# Nanobody variants against a mycobacterial antibiotic biosynthesis monooxygenase

A phenylalanine, set in a loop just past the end of a helix, was the most distinctive residue of this site on the antibiotic biosynthesis monooxygenase from Mycobacterium. Around it lay a second helix and several acidic side chains. Nothing here was measured: every structure and every effect on binding was computed.

Target sequence: MPVTVILELKLKPESVPAAREVMGRALQVTRAFDGNLRTDVLVDEDDEAHWIIYELWDTVEHDEAYRAFRAGEGKLTELPPLLAAPPVKTRYITSDI

Starting nanobody (VHH): QVQLQESGGGLVQAGGSLRLSCAASGNILSKNSPGWYRQAPGKEREFVAGIQSNGRTVYADSVKGRFTISRDNAKNTVYLQMNSLKPEDTAVYYCAVLKIPRSRPPTVRIYWGQGTQVTVSS

The predicted pose of the binder on its target:
Amino acid sequence: MPVTVILELKLKPESVPAAREVMGRALQVTRAFDGNLRTDVLVDEDDEAHWIIYELWDTVEHDEAYRAFRAGEGKLTELPPLLAAPPVKTRYITSDI
Amino acid sequence: QVQLQESGGGLVQAGGSLRLSCAASGNILSKNSPGWYRQAPGKEREFVAGIQSNGRTVYADSVKGRFTISRDNAKNTVYLQMNSLKPEDTAVYYCAVLKIPRSRPPTVRIYWGQGTQVTVSS
């Protein structure tokens, strides 16, 4: 059952250029990760330092494996210094409405 | 035990082609997400191409349209066809597999091959 993950990032305004580079490299790996069906970076049109990473995963298990990768060997050590606040991750299922 | 062996590297003129192969022990390539990475002198290892278990392919922007990843599950081998090679493609190319067990909690491990040198002369 596919799941949607919304990852909200609040960047330090001065760090937006660095975050673009860090995430540009990181998300290539994300898009190649087994079960990733789509990953988009959405930038708030009123605040360039406010991003949503929209991710579609084939199953919950694929999302969980990817998070485990990023908690371990795939850790993005360059990202935390660029953030103004901790990331917020929320997972959703698709409704048939 | 996971064993990955790359082959097919070498010296080639700019505009030329090479085909890299990565042979794996067991069925690890068909059950996991293999990919190709490269490391040029003085640079960090970077993603080149990957193929998901469902056949979806992903490429770094720098190689799109020139490189093609493919997989032969019967031979437990993944390939990287590299066309229109440029001097900036010069690097050691590594096959990698992200082993993702189906157990919970998942423990993801990265397995690397030994690397194969690709040198593109101008």

Numbering ran sequentially along each chain, without an antibody scheme. In the starting model, the binder's CDR1 and CDR2 met target residues Arg31 to Leu37, while CDR3 reached from that phenylalanine, Phe33, across the helix bearing Ala65 and Phe69. A script chose the mutations, all in the binder. Each variant was built on and compared with the working design, the best up to that point.

## The target's aromatic patch and its edges

The first variant combined S33A in CDR1 with L98F in CDR3. Binder Ser33 had hydrogen-bonded to the backbone of target Ala32 and rested on Asp34, while Leu98 lay against target Phe33 and Phe69. The pair gave a predicted gain and became the working design. Ala33 gave up the hydrogen bond, but Phe98 additionally reached target Val29. Fuller burial of this nonpolar patch may have helped, although the two mutations were not separated.

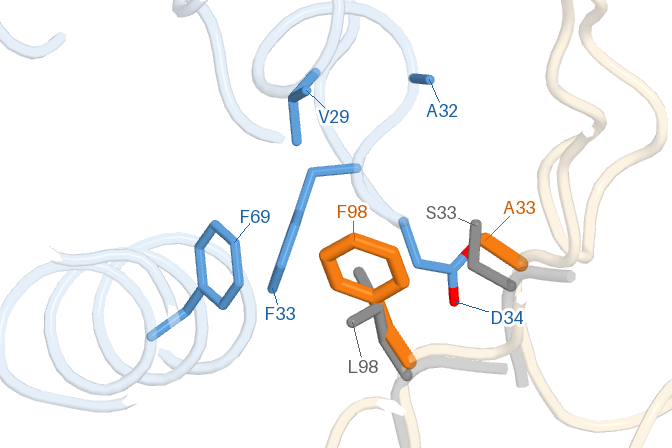
L98F and S33A near target Val29, Ala32, Phe33, Asp34 and Phe69, with old side chains gray, new ones orange and target residues blue. Only one of the repeated predictions is pictured each time, with dashes for its possible hydrogen bonds; the description keeps to bonds found in a majority of the models.

G50R and F98W replaced a CDR2 glycine that grazed target Ala32 and the phenylalanine covering target Val29, Phe33 and Phe69. Predicted affinity fell sharply. No reliable complex emerged, so crowding by the two larger side chains remained only a possibility.

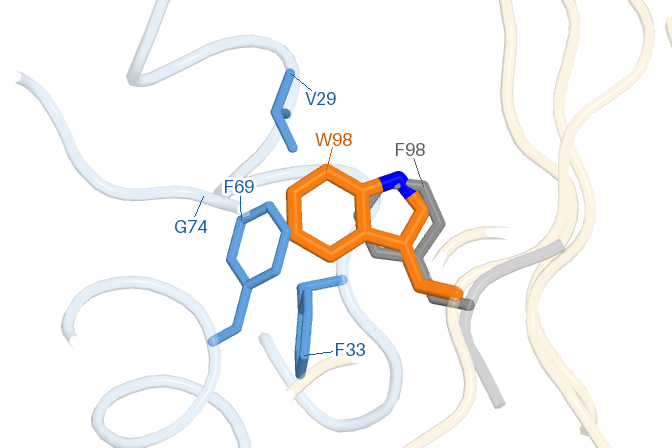
F98W laid onto the earlier pose, beside target Val29, Phe33, Phe69 and Gly74.

V58T altered a CDR2 valine seated on target Arg31 and Ala32, while F98L restored leucine at the aromatic patch. This variant ranked far lower, and its placement on the target was uncertain. Since leucine had been compatible with the starting complex, suspicion fell on the hydroxyl introduced into a nonpolar contact at position 58.

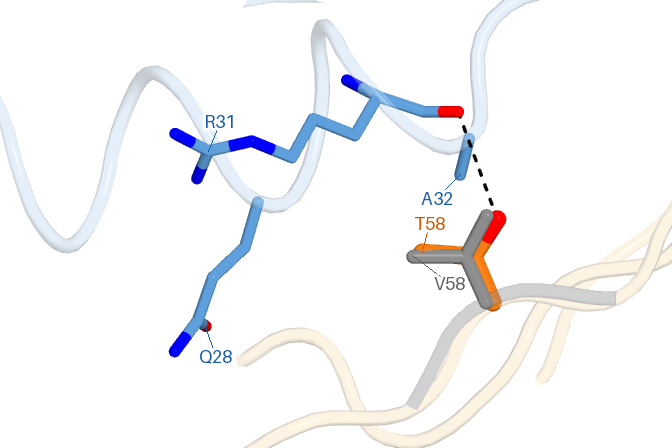
V58T beside target Gln28, Arg31 and Ala32.

R56L and I100A changed an arginine lying against target Leu37 and an isoleucine touching target Phe33 and Ala65. Predicted affinity was essentially unchanged, and the working design was retained. Leu56 only brushed target Arg31 and Asn36, and Ala100 scarcely reached Ala65, suggesting that neither original side chain was indispensable.

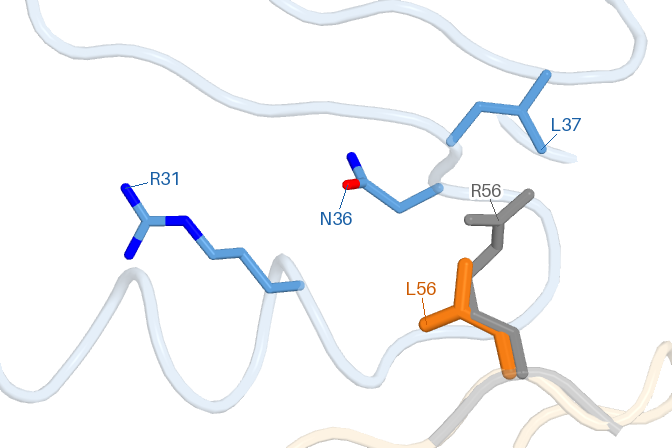
R56L near target Arg31, Asn36 and Leu37.

F98W next accompanied R109K, changing both the ring on the aromatic patch and an arginine that formed a salt bridge with target Glu73. The result was a predicted loss. Trp98 met target Phe33 and Phe69 but not Val29, and Lys109 made little contact with Glu73 despite keeping the charge. Either the bulkier ring or the shorter basic side chain could have been responsible.

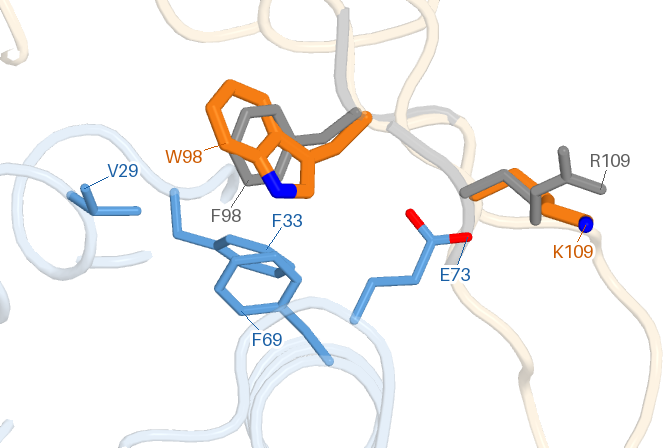
F98W and R109K with target Val29, Phe33, Phe69 and Glu73.

S53T added a methyl to a CDR2 serine whose backbone and side chain both hydrogen-bonded to target Asp34, and F98Y added a hydroxyl to the ring on the aromatic patch. The variant ranked about level and was not adopted. Thr53 preserved the hydrogen bonds and added packing on Asp34, while Tyr98 held both target phenylalanines without Val29. The main interactions had apparently survived.

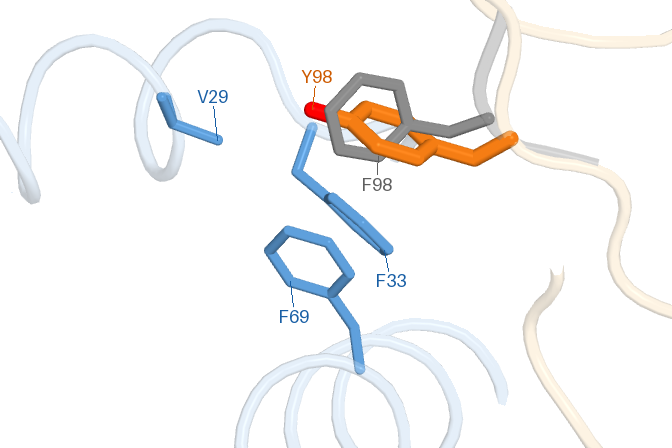
F98Y beside target Val29, Phe33 and Phe69.

F98I and I100V reduced the side chain covering target Val29, Phe33 and Phe69 and the one spanning target Phe33 and Ala65. This variant was predicted to bind more tightly and became the working design. Ile98 kept both phenylalanines, Val100 kept Ala65, and binder Arg109 added packing on target Glu73. Several other contacts disappeared, so contacts alone did not explain the gain; compact branched residues may have let CDR3 settle more comfortably.

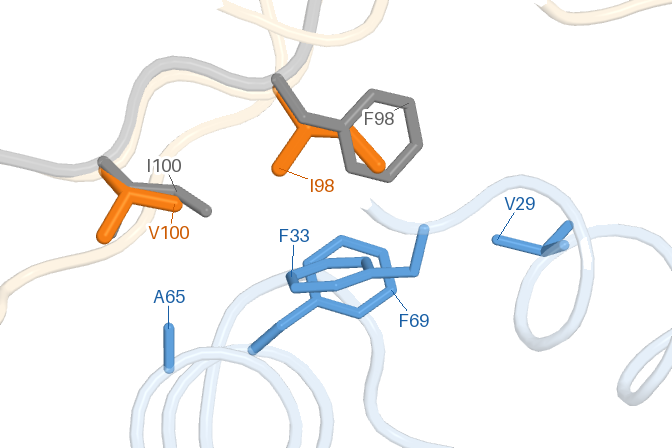
F98I and I100V with target Val29, Phe33, Ala65 and Phe69.

## The acidic rim around Asp34 and Glu73

V100Y replaced the valine on target Ala65, and R109N the arginine paired with target Glu73. A large predicted loss followed. Tyr100 still touched Ala65, but Asn109 could not form a salt bridge and hardly reached Glu73. The missing charge pair may have compounded a poor fit of the large ring.

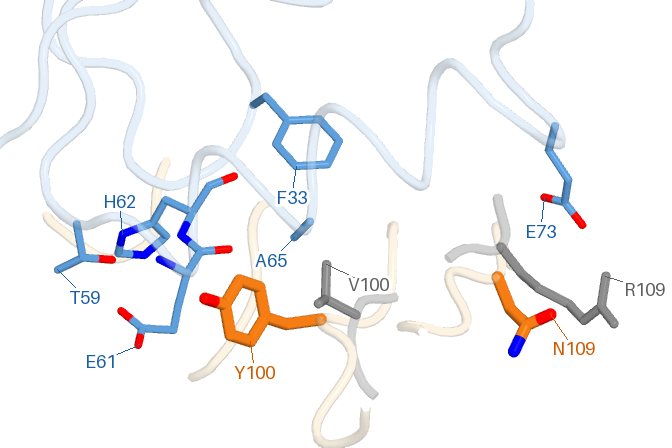
V100Y and R109N among target Phe33, Thr59, Glu61, His62, Ala65 and Glu73.

S53Y and R104K changed the serine bonded to target Asp34 and an arginine that by then only skimmed target Glu61. The variant ranked far lower and yielded no dependable pose. Tyrosine was the likelier cause, because it could not place a hydroxyl close to the backbone as serine and threonine had.

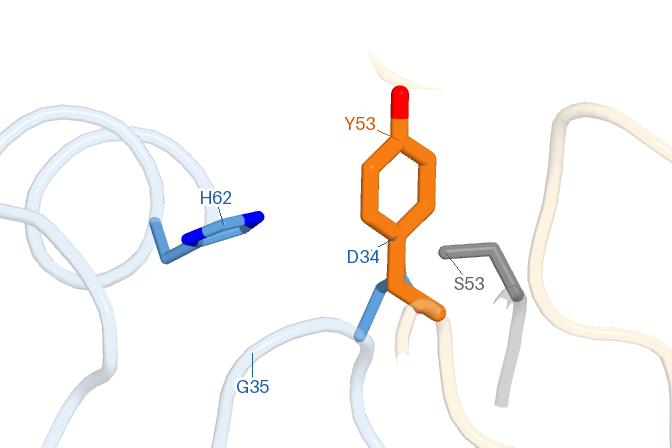
S53Y laid onto the earlier pose, near target Asp34, Gly35 and His62.

I98T and R109I exchanged the isoleucine on target Phe33 and Phe69 and the arginine bridging to Glu73. Predicted affinity fell steeply. Thr98 retained only Phe33, Ile109 had no stable partner, and binder Ile110 lost its backbone hydrogen bond to target Glu73. The aromatic patch and its acidic edge had probably been weakened together.

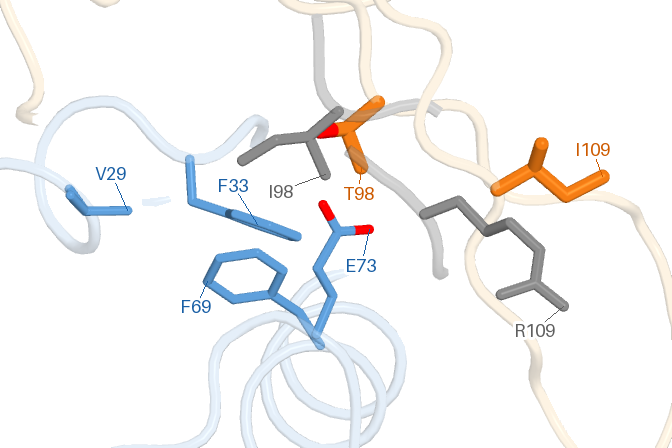
I98T and R109I with target Val29, Phe33, Phe69 and Glu73.

A33N, at the CDR1 alanine resting on target Asp34, was paired with R109N at the Glu73 salt bridge. The variant was predicted to bind much more weakly. Asn33 added contact with target Phe33 and a hydrogen bond to the Asp34 backbone, and binder Arg104 formed salt bridges with target Glu61 and Glu64, while Asn109 lost the bridge. The new contacts did not explain the result, though burying a polar amide can cost more than its bonds return.

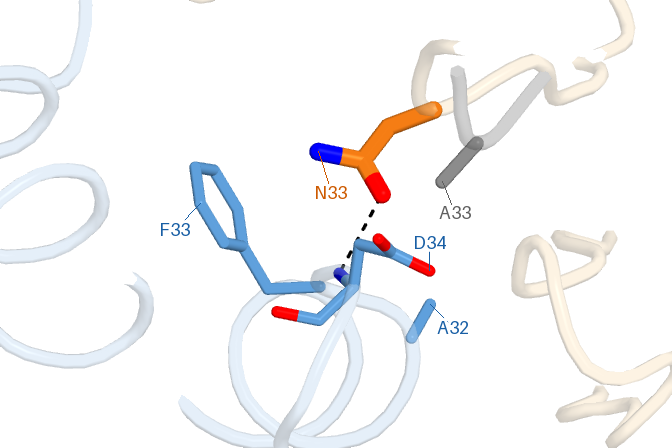
A33N beside target Ala32, Phe33 and Asp34.

R109N, again removing the arginine at target Glu73, was then combined with P106M, at a proline just grazing target Ala68. The ranking hardly moved, and the working design stood. Met106 lay against target Ala65 and Ala68, and Asn109 stayed in contact with Glu73. Either the methionine offset the missing salt bridge, or the earlier losses involving R109N owed much to the accompanying mutations.

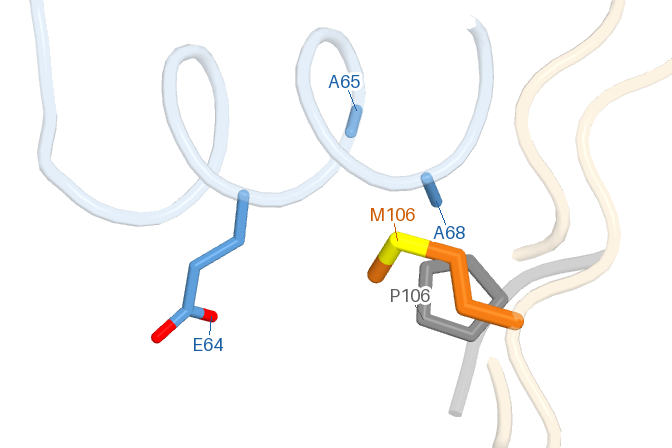
P106M near target Glu64, Ala65 and Ala68.

## The helix end at Arg31 and Ala32

V58D and R109A replaced the valine on target Arg31 and Ala32 and the arginine at Glu73. They brought a large predicted loss. Asp58 occupied the same surface without forming a salt bridge to Arg31, and Ala109 had minimal contact with Glu73. Partly burying an unpaired carboxylate probably added to any cost of removing the arginine.

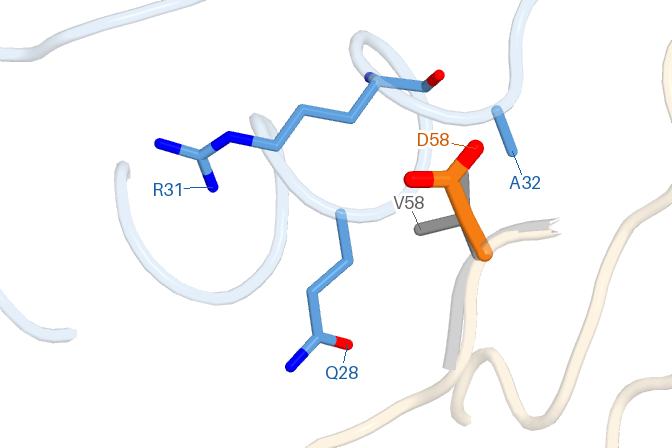
V58D beside target Gln28, Arg31 and Ala32.

G50T and V58S changed the glycine that brushed target Ala32 and the valine covering Arg31 and Ala32. Predicted affinity dropped far below that of the working design, and the complex could not be modelled with confidence. Lack of room at position 50 or added polarity at 58 would each have fitted the earlier variants.

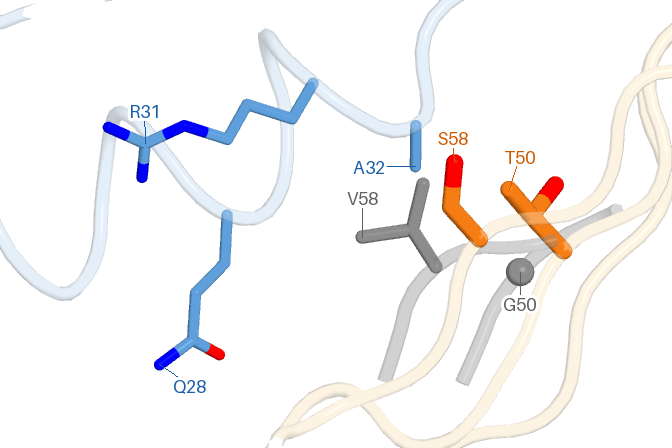
V58S and G50T near target Gln28, Arg31 and Ala32.

V58I lengthened the same valine on target Arg31 and Ala32, while R109L removed the charge facing Glu73. This variant ranked lower. Ile58 extended to target Gln28, but Leu109 found no lasting contact, and the backbone bond from binder Ile110 to target Glu73 disappeared, as it had with Ile109. Disruption at that edge plausibly outweighed the extra packing.

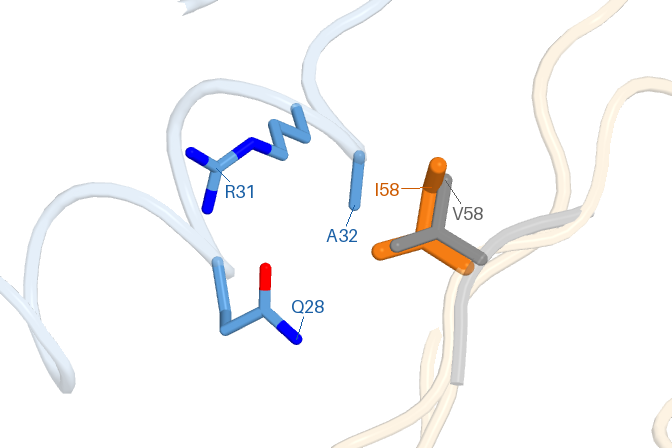
V58I with target Gln28, Arg31 and Ala32.

## The CDR3 tip and the Phe33 loop

R102L and P106K replaced an arginine with no persistent target contact and the proline at the margin of target Ala68. Predicted affinity rose, and both mutations entered the working design. Leu102 settled against target Glu61 and His62, while Lys106 remained peripheral. Binder Pro105 gained target Glu61 and Ala65, and Val100 gained target Phe33, suggesting that the whole loop sat closer.

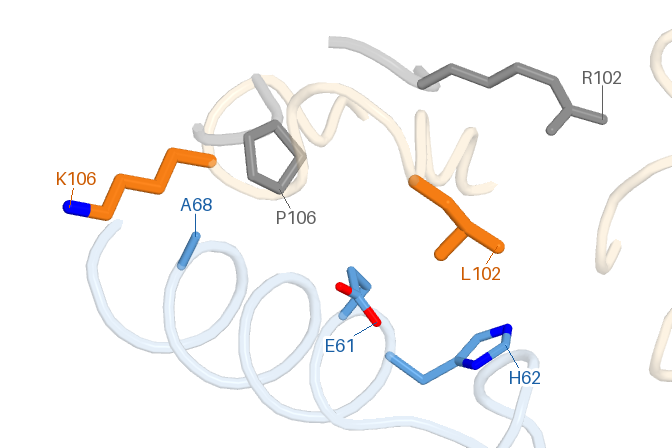
R102L and P106K near target Glu61, His62 and Ala68, with the old binder laid onto the new pose.

K106P restored proline in place of the lysine grazing target Ala68, and T107S trimmed a threonine with no regular target partner. The variant was predicted to bind more weakly. Neither new residue gained a contact, and binder Pro105 left target Glu61 and Ala65. These positions therefore seemed to act through the shape of the loop.

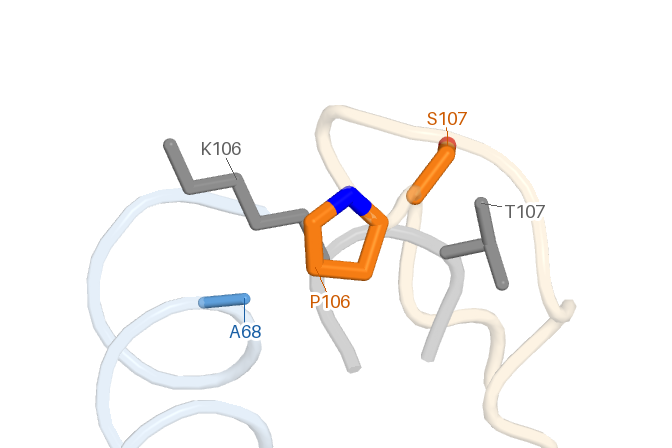
K106P and T107S near target Ala68.

V100L, at the valine between target Phe33 and Ala65, was tested with T107S, at the threonine that lacked a steady contact. The predicted loss was large. Leu100 kept Phe33 but exchanged Ala65 for Asp34, and binder Pro105 lost target Glu61. Leucine, which branches farther from the backbone than valine or isoleucine, may have fitted poorly, although T107S could have contributed.

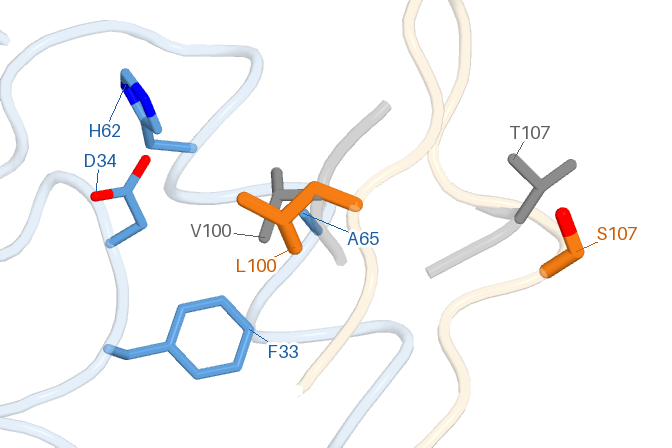
V100L and T107S with target Phe33, Asp34, His62 and Ala65.

Q52K replaced a CDR2 glutamine hydrogen-bonded to the backbone of target Arg31, Phe33, Gly35 and Asn36, and K106P again removed the lysine near target Ala68. The variant ranked far lower. Lys52 kept the bonds to Arg31 and Asn36 but lost those to Phe33 and Gly35, while Pro106 only brushed target Glu64. An amide both donates and accepts hydrogen bonds, whereas lysine only donates, which probably explained part of the loss.

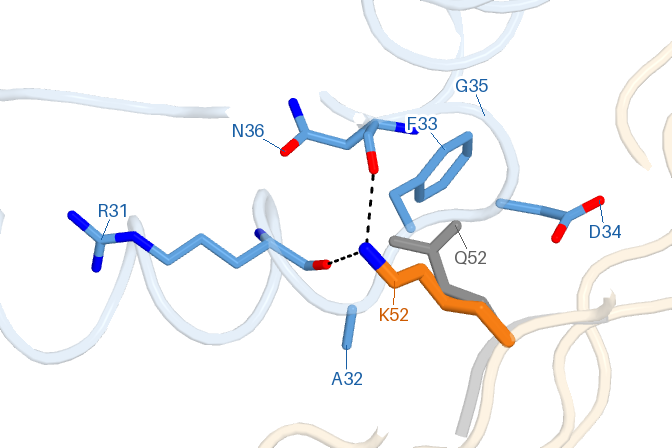
Q52K against target Arg31, Ala32, Phe33, Asp34, Gly35 and Asn36.

## The complete interface

The best design overall carried S33A, L98I, I100V, R102L and P106K. It ranked far higher than the starting nanobody, and its interface was modelled with confidence.

Final sequence: QVQLQESGGGLVQAGGSLRLSCAASGNILSKNAPGWYRQAPGKEREFVAGIQSNGRTVYADSVKGRFTISRDNAKNTVYLQMNSLKPEDTAVYYCAVIKVPLSRPKTVRIYWGQGTQVTVSS

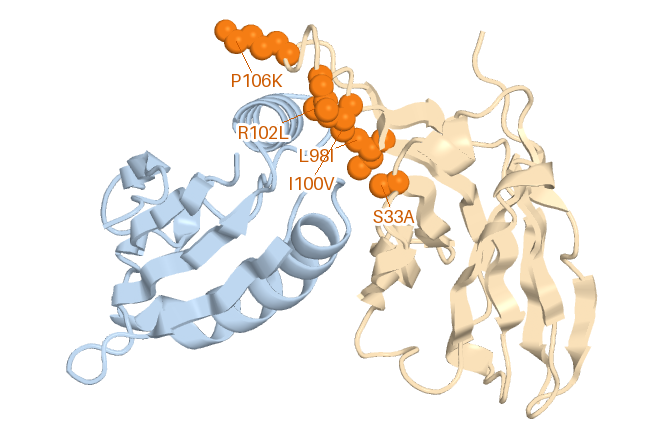
The final complex, with the target pale blue, the binder pale orange and side chains differing from the start as orange spheres.

Because the mutations came in pairs, preferences at individual positions remained inferences. On the CDR2 side, the predictions favored Gln52 to satisfy the backbone of the target's Phe33 loop, and a small hydroxyl residue at binder position 53 for target Asp34, with binder Ala33 alongside. Binder Gly50 and nonpolar Val58 suited the surface around target Ala32, which framework Phe47 also covered.

In CDR3, the predictions favored compact hydrophobic residues: Ile98 on target Phe33 and Phe69, Val100 on target Phe33 and Ala65, and Leu102 on target Glu61 and His62. Binder Pro105 and Val108 completed the packing on that helix, with Lys106 and Thr107 apparently supporting the loop. Target Glu73 was best served by the binder's Arg109 salt bridge and Ile110 backbone bond, although asparagine at 109 was tolerated alongside Met106.

The predictions argued against any side chain tried at binder position 50, lysine at 52, a large ring at 53, polar residues at 58, tryptophan or threonine at 98, tyrosine or leucine at 100, and aliphatic residues at 109. Throughout, they favored a close fit and intact backbone hydrogen bonds over added bulk.